User: What is the starting design, and how does it sit on its target?

Target, a bacterial Zona occludens toxin N-terminal domain-containing protein: MIYLYSGTPGSGKSLHIARMIYNSLGAGYACICNFQIDLNKIHRNNGKFCYRDNEELTPSFLRAYSDSYFSELNLTVRKKEGRLRLFIDEAQLLFNARDWGQKGRNDWLSFFTQHRHLGYDIFLVAQFDRMLDRQIRSLIEYEYIHRKVNNFGKAGKILGILTLGQLFCCVKVWYPMKEKVGSEFFKCHKKYYSLYDTHIIFGQELQKPAPPETDATQDGDMGTPPSSGRPEGVAYT

Starting binder: MTEFQKRQIAMLDEQGLWDNLDSVIDQVKAKIIDMTPEEVEGVDPKALIALIERLFYENGLSEDFIEYMIKKMEGVL

Advisor: This five-helix minibinder packs against the target's helical Ile158, Ile161 and Leu162 and a neighboring strand bearing Phe185. Binder Asp26 and Glu38 form salt bridges with target Lys187 and Lys180. All structures and outcomes here are computed, not measured, with each effect resting on a computational prediction of the interface. Residues numbered up to 77 are the binder's; higher numbers are the target's.

User: What about methionine 1 to tyrosine with isoleucine 25 to proline?

Advisor: Met1 rests on Ser227, and Ile25 on Leu162 and Thr163. The modelled interface deteriorates sharply. Tyr1 only grazes Gln166 and Pro25 hardly meets Leu162, while the binder shifts and Phe4 leaves Ile161. Proline probably distorts the second helix.

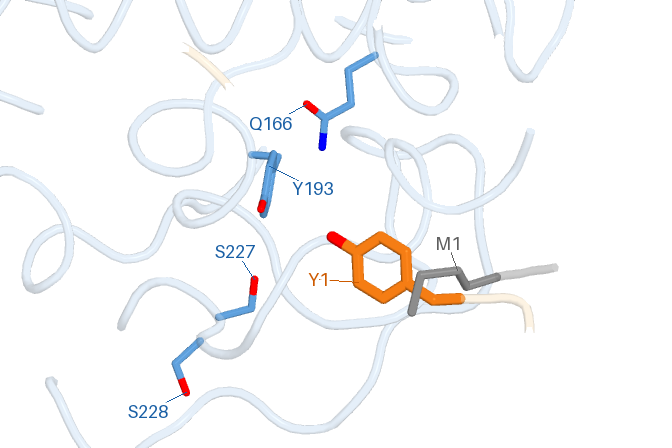
Methionine 1 to tyrosine near Gln166 and Ser227, with the old side chain gray, the new orange and the target blue. The close-ups each come from a single predicted structure, whose polar contacts are dashed; the description keeps to bonds found in a majority of the models.

User: And glutamate 38 to lysine with phenylalanine 56 to valine?

Advisor: Glu38 pairs with Lys180, and Phe56 packs against Leu162. This step is computed to be very unfavorable, leaving no reliable placement. Charge reversal, lost bulk or both could be responsible.

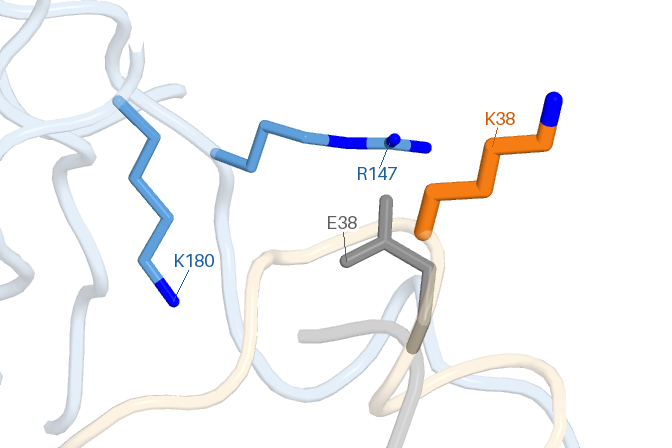
Glutamate 38 to lysine, with Arg147 and Lys180.

User: Glutamate 38 to glutamine with valine 76 to threonine?

Advisor: Besides the Glu38 salt bridge, this involves Val76, which lies against Lys154, Lys157 and Ile158. The pair is predicted to destabilize the complex greatly, and the binding mode becomes uncertain. Both edits roughly preserve shape, so lost charge or added polarity may matter.

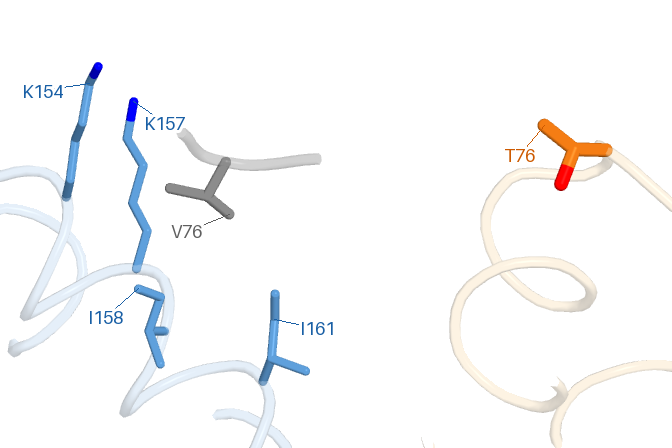
Valine 76 to threonine, overlaid on the earlier pose near Lys154, Lys157 and Ile158.

User: What do aspartate 13 to glutamate and proline 37 to glutamate do?

Advisor: Asp13 has no lasting target contact; Pro37 sits on Phe152 and Val171. The variant underperforms badly in silico, with no dependable pose. A charge on that nonpolar patch is the likelier cause.

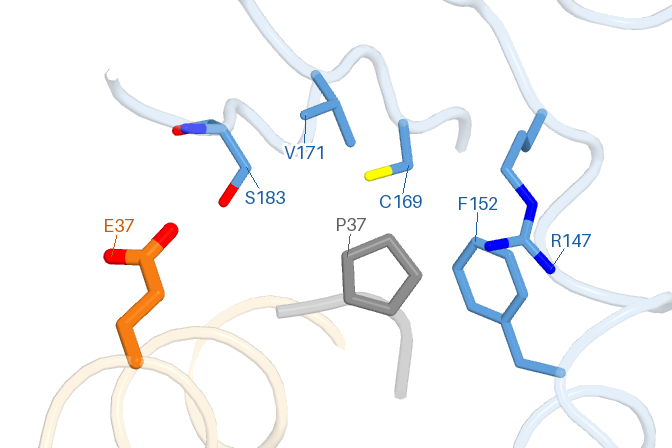
Proline 37 to glutamate, overlaid on the earlier pose near Phe152 and Val171.

User: Methionine 1 to alanine with aspartate 26 to histidine?

Advisor: Met1 touches Ser227, and Asp26 pairs with Lys187. The modelled interface deteriorates severely, and the binder cannot be placed confidently. Losing the salt bridge is a plausible cause, though both steps editing Met1 fare poorly, leaving it suspect too.

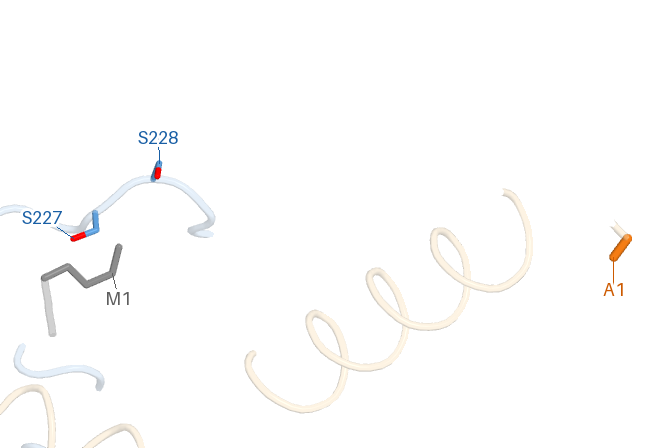
Methionine 1 to alanine, overlaid on the earlier pose near Ser227 and Ser228.

User: How about lysine 29 to histidine with methionine 69 to glutamine?

Advisor: Lys29 brushes Phe185, and Met69 packs against Ile161. The modelled interface improves, making this the best design so far, and both edits carry forward. His29 hydrogen-bonds to the Phe185 backbone, while Gln69 only skims Ile161. The new bond may outweigh the losses, which include Met35's bond to Ser183 and some Pro37 and Val40 packing.

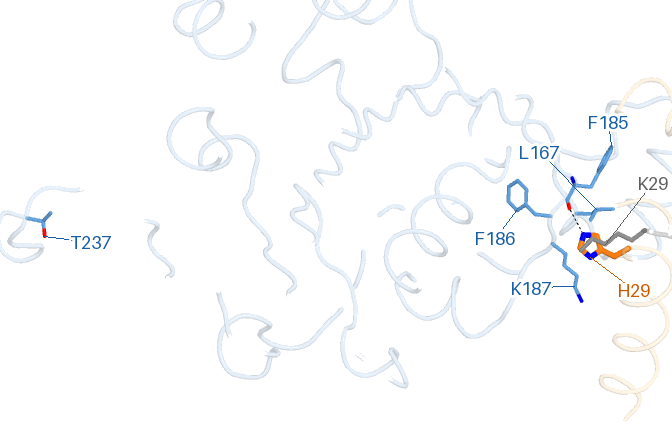
Lysine 29 to histidine, with Phe185, Phe186 and Lys187.

User: Valine 40 to methionine with phenylalanine 56 to histidine?

Advisor: Val40 rests on Phe185, and Phe56 on Leu162. The prediction is essentially unchanged, so neither edit stays. Met40 also reaches Phe152, Ala155, Gly156 and Leu159, but His56 hardly meets Leu162. Gains and losses may cancel.

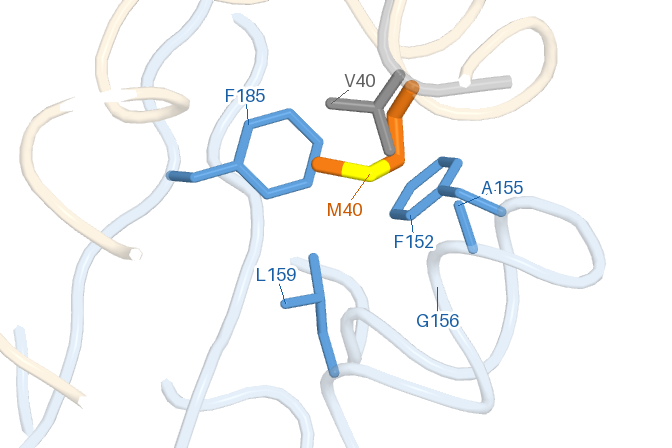
Valine 40 to methionine, among Phe152, Leu159 and Phe185.

User: And leucine 21 to valine with valine 28 to glutamate?

Advisor: Leu21 lightly touches Leu162 and Leu164, while Val28 packs against Leu162. These edits are predicted to destabilize the complex strongly, and no clear pose emerges. Burying a carboxylate against leucine is probably costly.

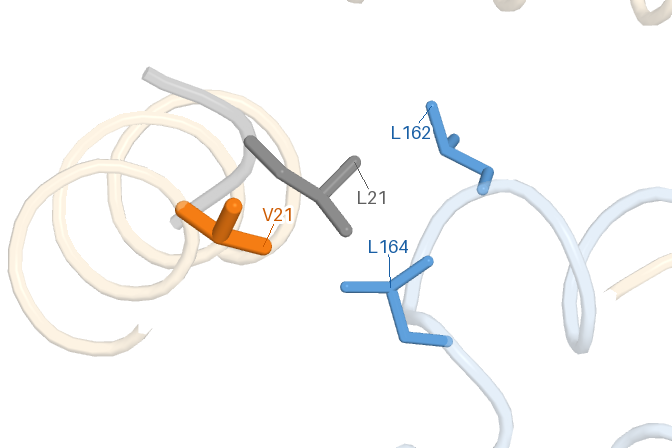
Leucine 21 to valine, with Leu162 and Leu164.

User: Glutamate 38 to lysine with leucine 77 to phenylalanine?

Advisor: Glu38 pairs with Lys180, and Leu77 grazes Lys154. The variant underperforms the best design so far in silico. Phe77 packs against Lys154, but Lys38 finds no steady partner and Val76 loses Lys157. Every step removing this acid fares worse, suggesting the salt bridge matters.

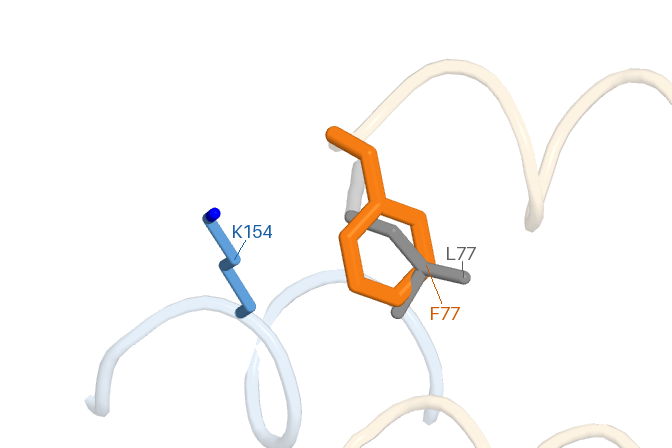
Leucine 77 to phenylalanine, beside Lys154.

User: What about valine 40 to alanine with leucine 48 to methionine?

Advisor: Val40 contacts Phe185; Leu48 nestles among Ala155, Ile158 and Leu159. The combination is computed to be highly unfavorable, with no trustworthy pose. Alanine may leave a gap, and flexible methionine may fit less snugly.

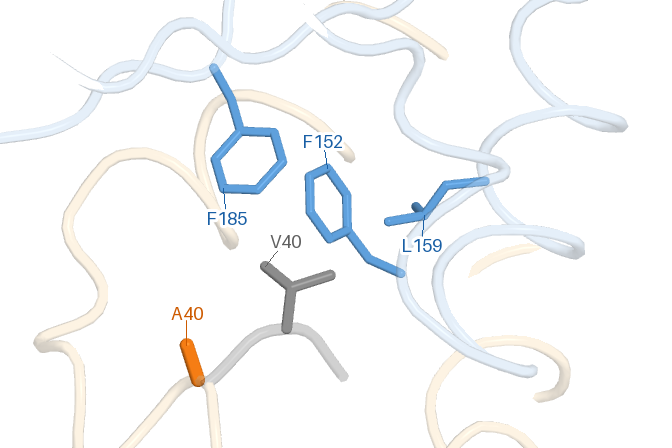
Valine 40 to alanine, overlaid on the earlier pose near Phe152, Leu159 and Phe185.

User: Isoleucine 33 to arginine with methionine 35 to tryptophan?

Advisor: Both residues skim Phe185, and Met35 also Ser183. The pair is predicted to stabilize the complex, so both edits join the best design so far. Arg33 forms a backbone-to-backbone hydrogen bond with Phe185, Trp35 makes a backbone hydrogen bond to Ser183, and Pro37 regains Val171. The edits may seat the binder's main chain better against the strand, though their shares cannot be separated.

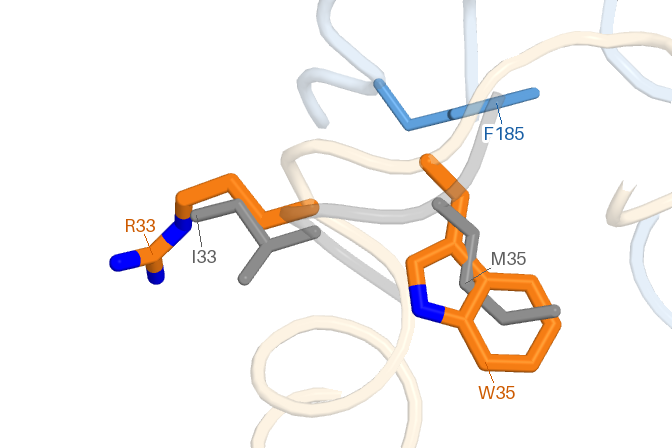
Isoleucine 33 to arginine and methionine 35 to tryptophan, with Phe185.

User: Valine 40 to glutamate with phenylalanine 56 to isoleucine?

Advisor: The old side chains cover Phe185 and Leu162, respectively. The modelled interface deteriorates drastically, leaving the placement uncertain. Glu40 would bring charge into a nonpolar pocket, and isoleucine lacks the flat ring.

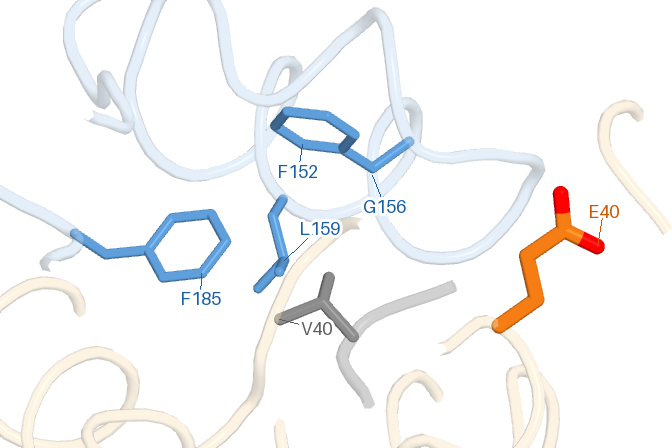
Valine 40 to glutamate, overlaid on the earlier pose near Phe152, Leu159 and Phe185.

User: Glutamate 41 to isoleucine with phenylalanine 56 to leucine?

Advisor: Glu41 lies on Phe152 and Gly153, and Phe56 on Leu162. In silico this underperforms by a wide margin, without a credible pose. Valine, isoleucine and leucine at 56 all accompany large losses whereas histidine does not, hinting that a ring matters, although each comes with another edit.

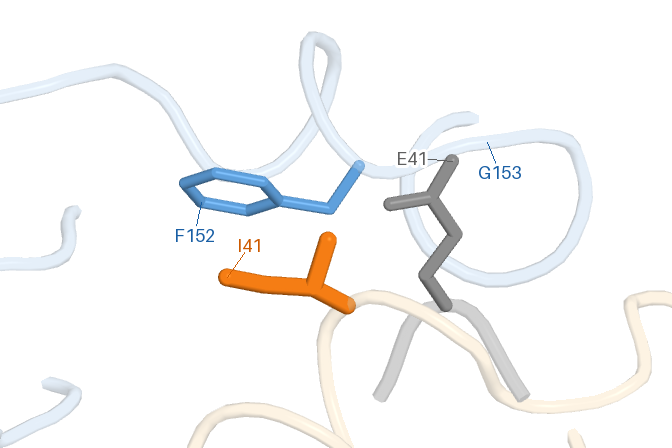
Glutamate 41 to isoleucine, overlaid on the earlier pose near Phe152 and Gly153.

User: And isoleucine 32 to asparagine with valine 40 to isoleucine?

Advisor: Ile32 brushes Leu159, Leu167 and Phe185, and Val40 packs against Phe185. The step is computed to be strongly unfavorable, and the pose is unresolved. Asparagine may be too polar here. Since the larger Met40 can fit, bulk alone is an unlikely explanation.

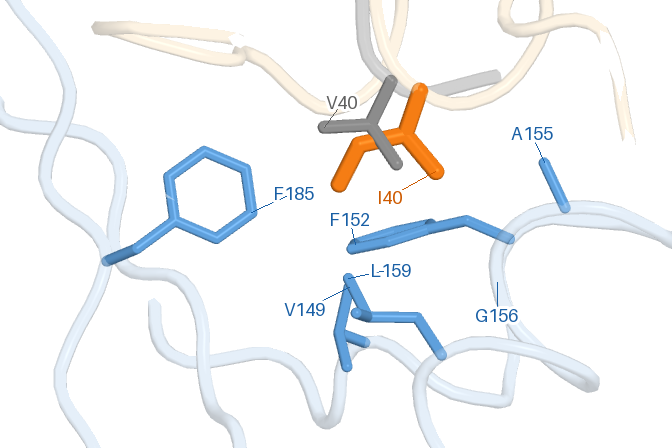
Valine 40 to isoleucine, among Phe152, Leu159 and Phe185.

User: Isoleucine 9 to valine with glutamine 69 to asparagine?

Advisor: Ile9 packs against Leu164, and Gln69 skims Ile161. The modelled interface holds about level, and neither edit is kept. Val9 now only grazes Leu164, while Asn69 still skims Ile161, suggesting both contacts are peripheral.

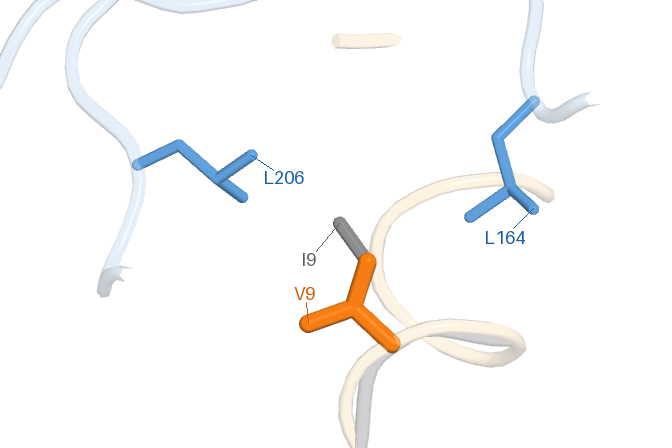
Isoleucine 9 to valine near Leu164, with the old binder overlaid on the new pose.

User: Isoleucine 9 to valine with glutamate 41 to alanine?

Advisor: Ile9 meets Leu164, and Glu41 meets Phe152 and Gly153. This is computed to be roughly neutral, and is not carried forward. Val9 loses steady contact, and Ala41 keeps only Phe152, so the acid appears dispensable.

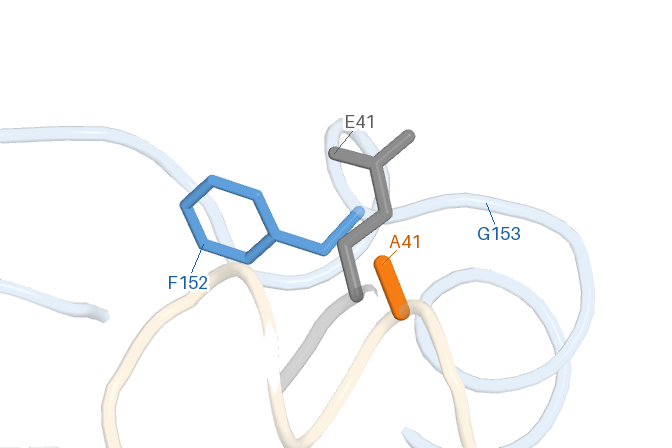
Glutamate 41 to alanine, with Phe152 and Gly153.

User: Isoleucine 32 to valine with arginine 33 to lysine?

Advisor: Ile32 lightly contacts Leu159, Leu167 and Phe185; Arg33 bonds to Phe185 through the backbone. Predicted stability hardly moves, so the best design so far stands. Val32 still grazes Phe185, and Lys33 preserves the bond, probably because it needs only main-chain atoms.

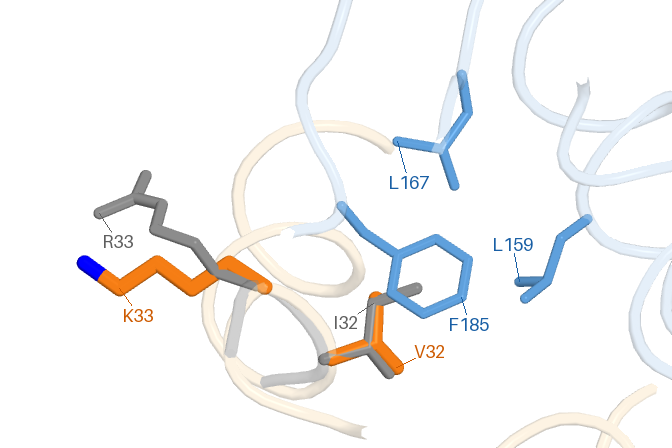
Isoleucine 32 to valine and arginine 33 to lysine, with Leu159, Leu167 and Phe185.

User: Which design is best overall?

Advisor: The one carrying His29, Arg33, Trp35 and Gln69. It far outperforms the start in silico, with a confidently predicted interface.

Its sequence: MTEFQKRQIAMLDEQGLWDNLDSVIDQVHAKIRDWTPEEVEGVDPKALIALIERLFYENGLSEDFIEYQIKKMEGVL

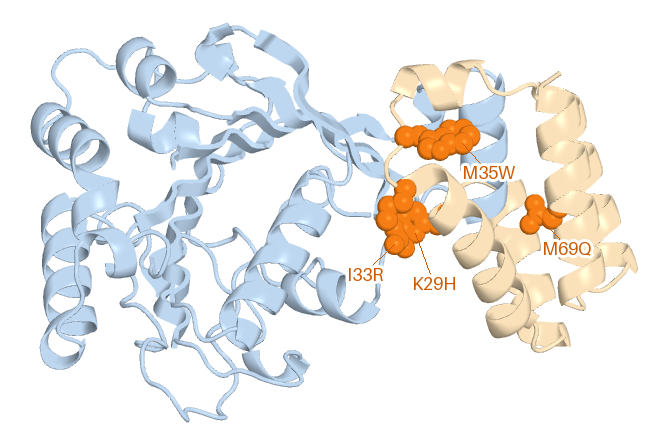
The final complex, with the target pale blue, the binder pale orange and the changed side chains as orange spheres.

User: What does this target want from a binder?

Advisor: The predictions favor nonpolar side chains at binder positions 25, 28, 48, 52, 73 and 76 against the target's helix, especially Ile158 and Leu162, with a ring at 56. Pro37 and a nonpolar residue at 40 suit the patch around Phe152 and Phe185. Along the strand, they favor His29 and backbone hydrogen bonds from positions 33 and 35, flanked by acids at 26 and 38 facing Lys187 and Lys180.

Positions 9, 41 and 69 tolerate some trimming. Because edits come in pairs, the cautions are inferences: avoid proline within the second helix, charges at 28, 37 or 40, a polar residue at 32, aliphatic replacements for Phe56, and loss of either salt bridge.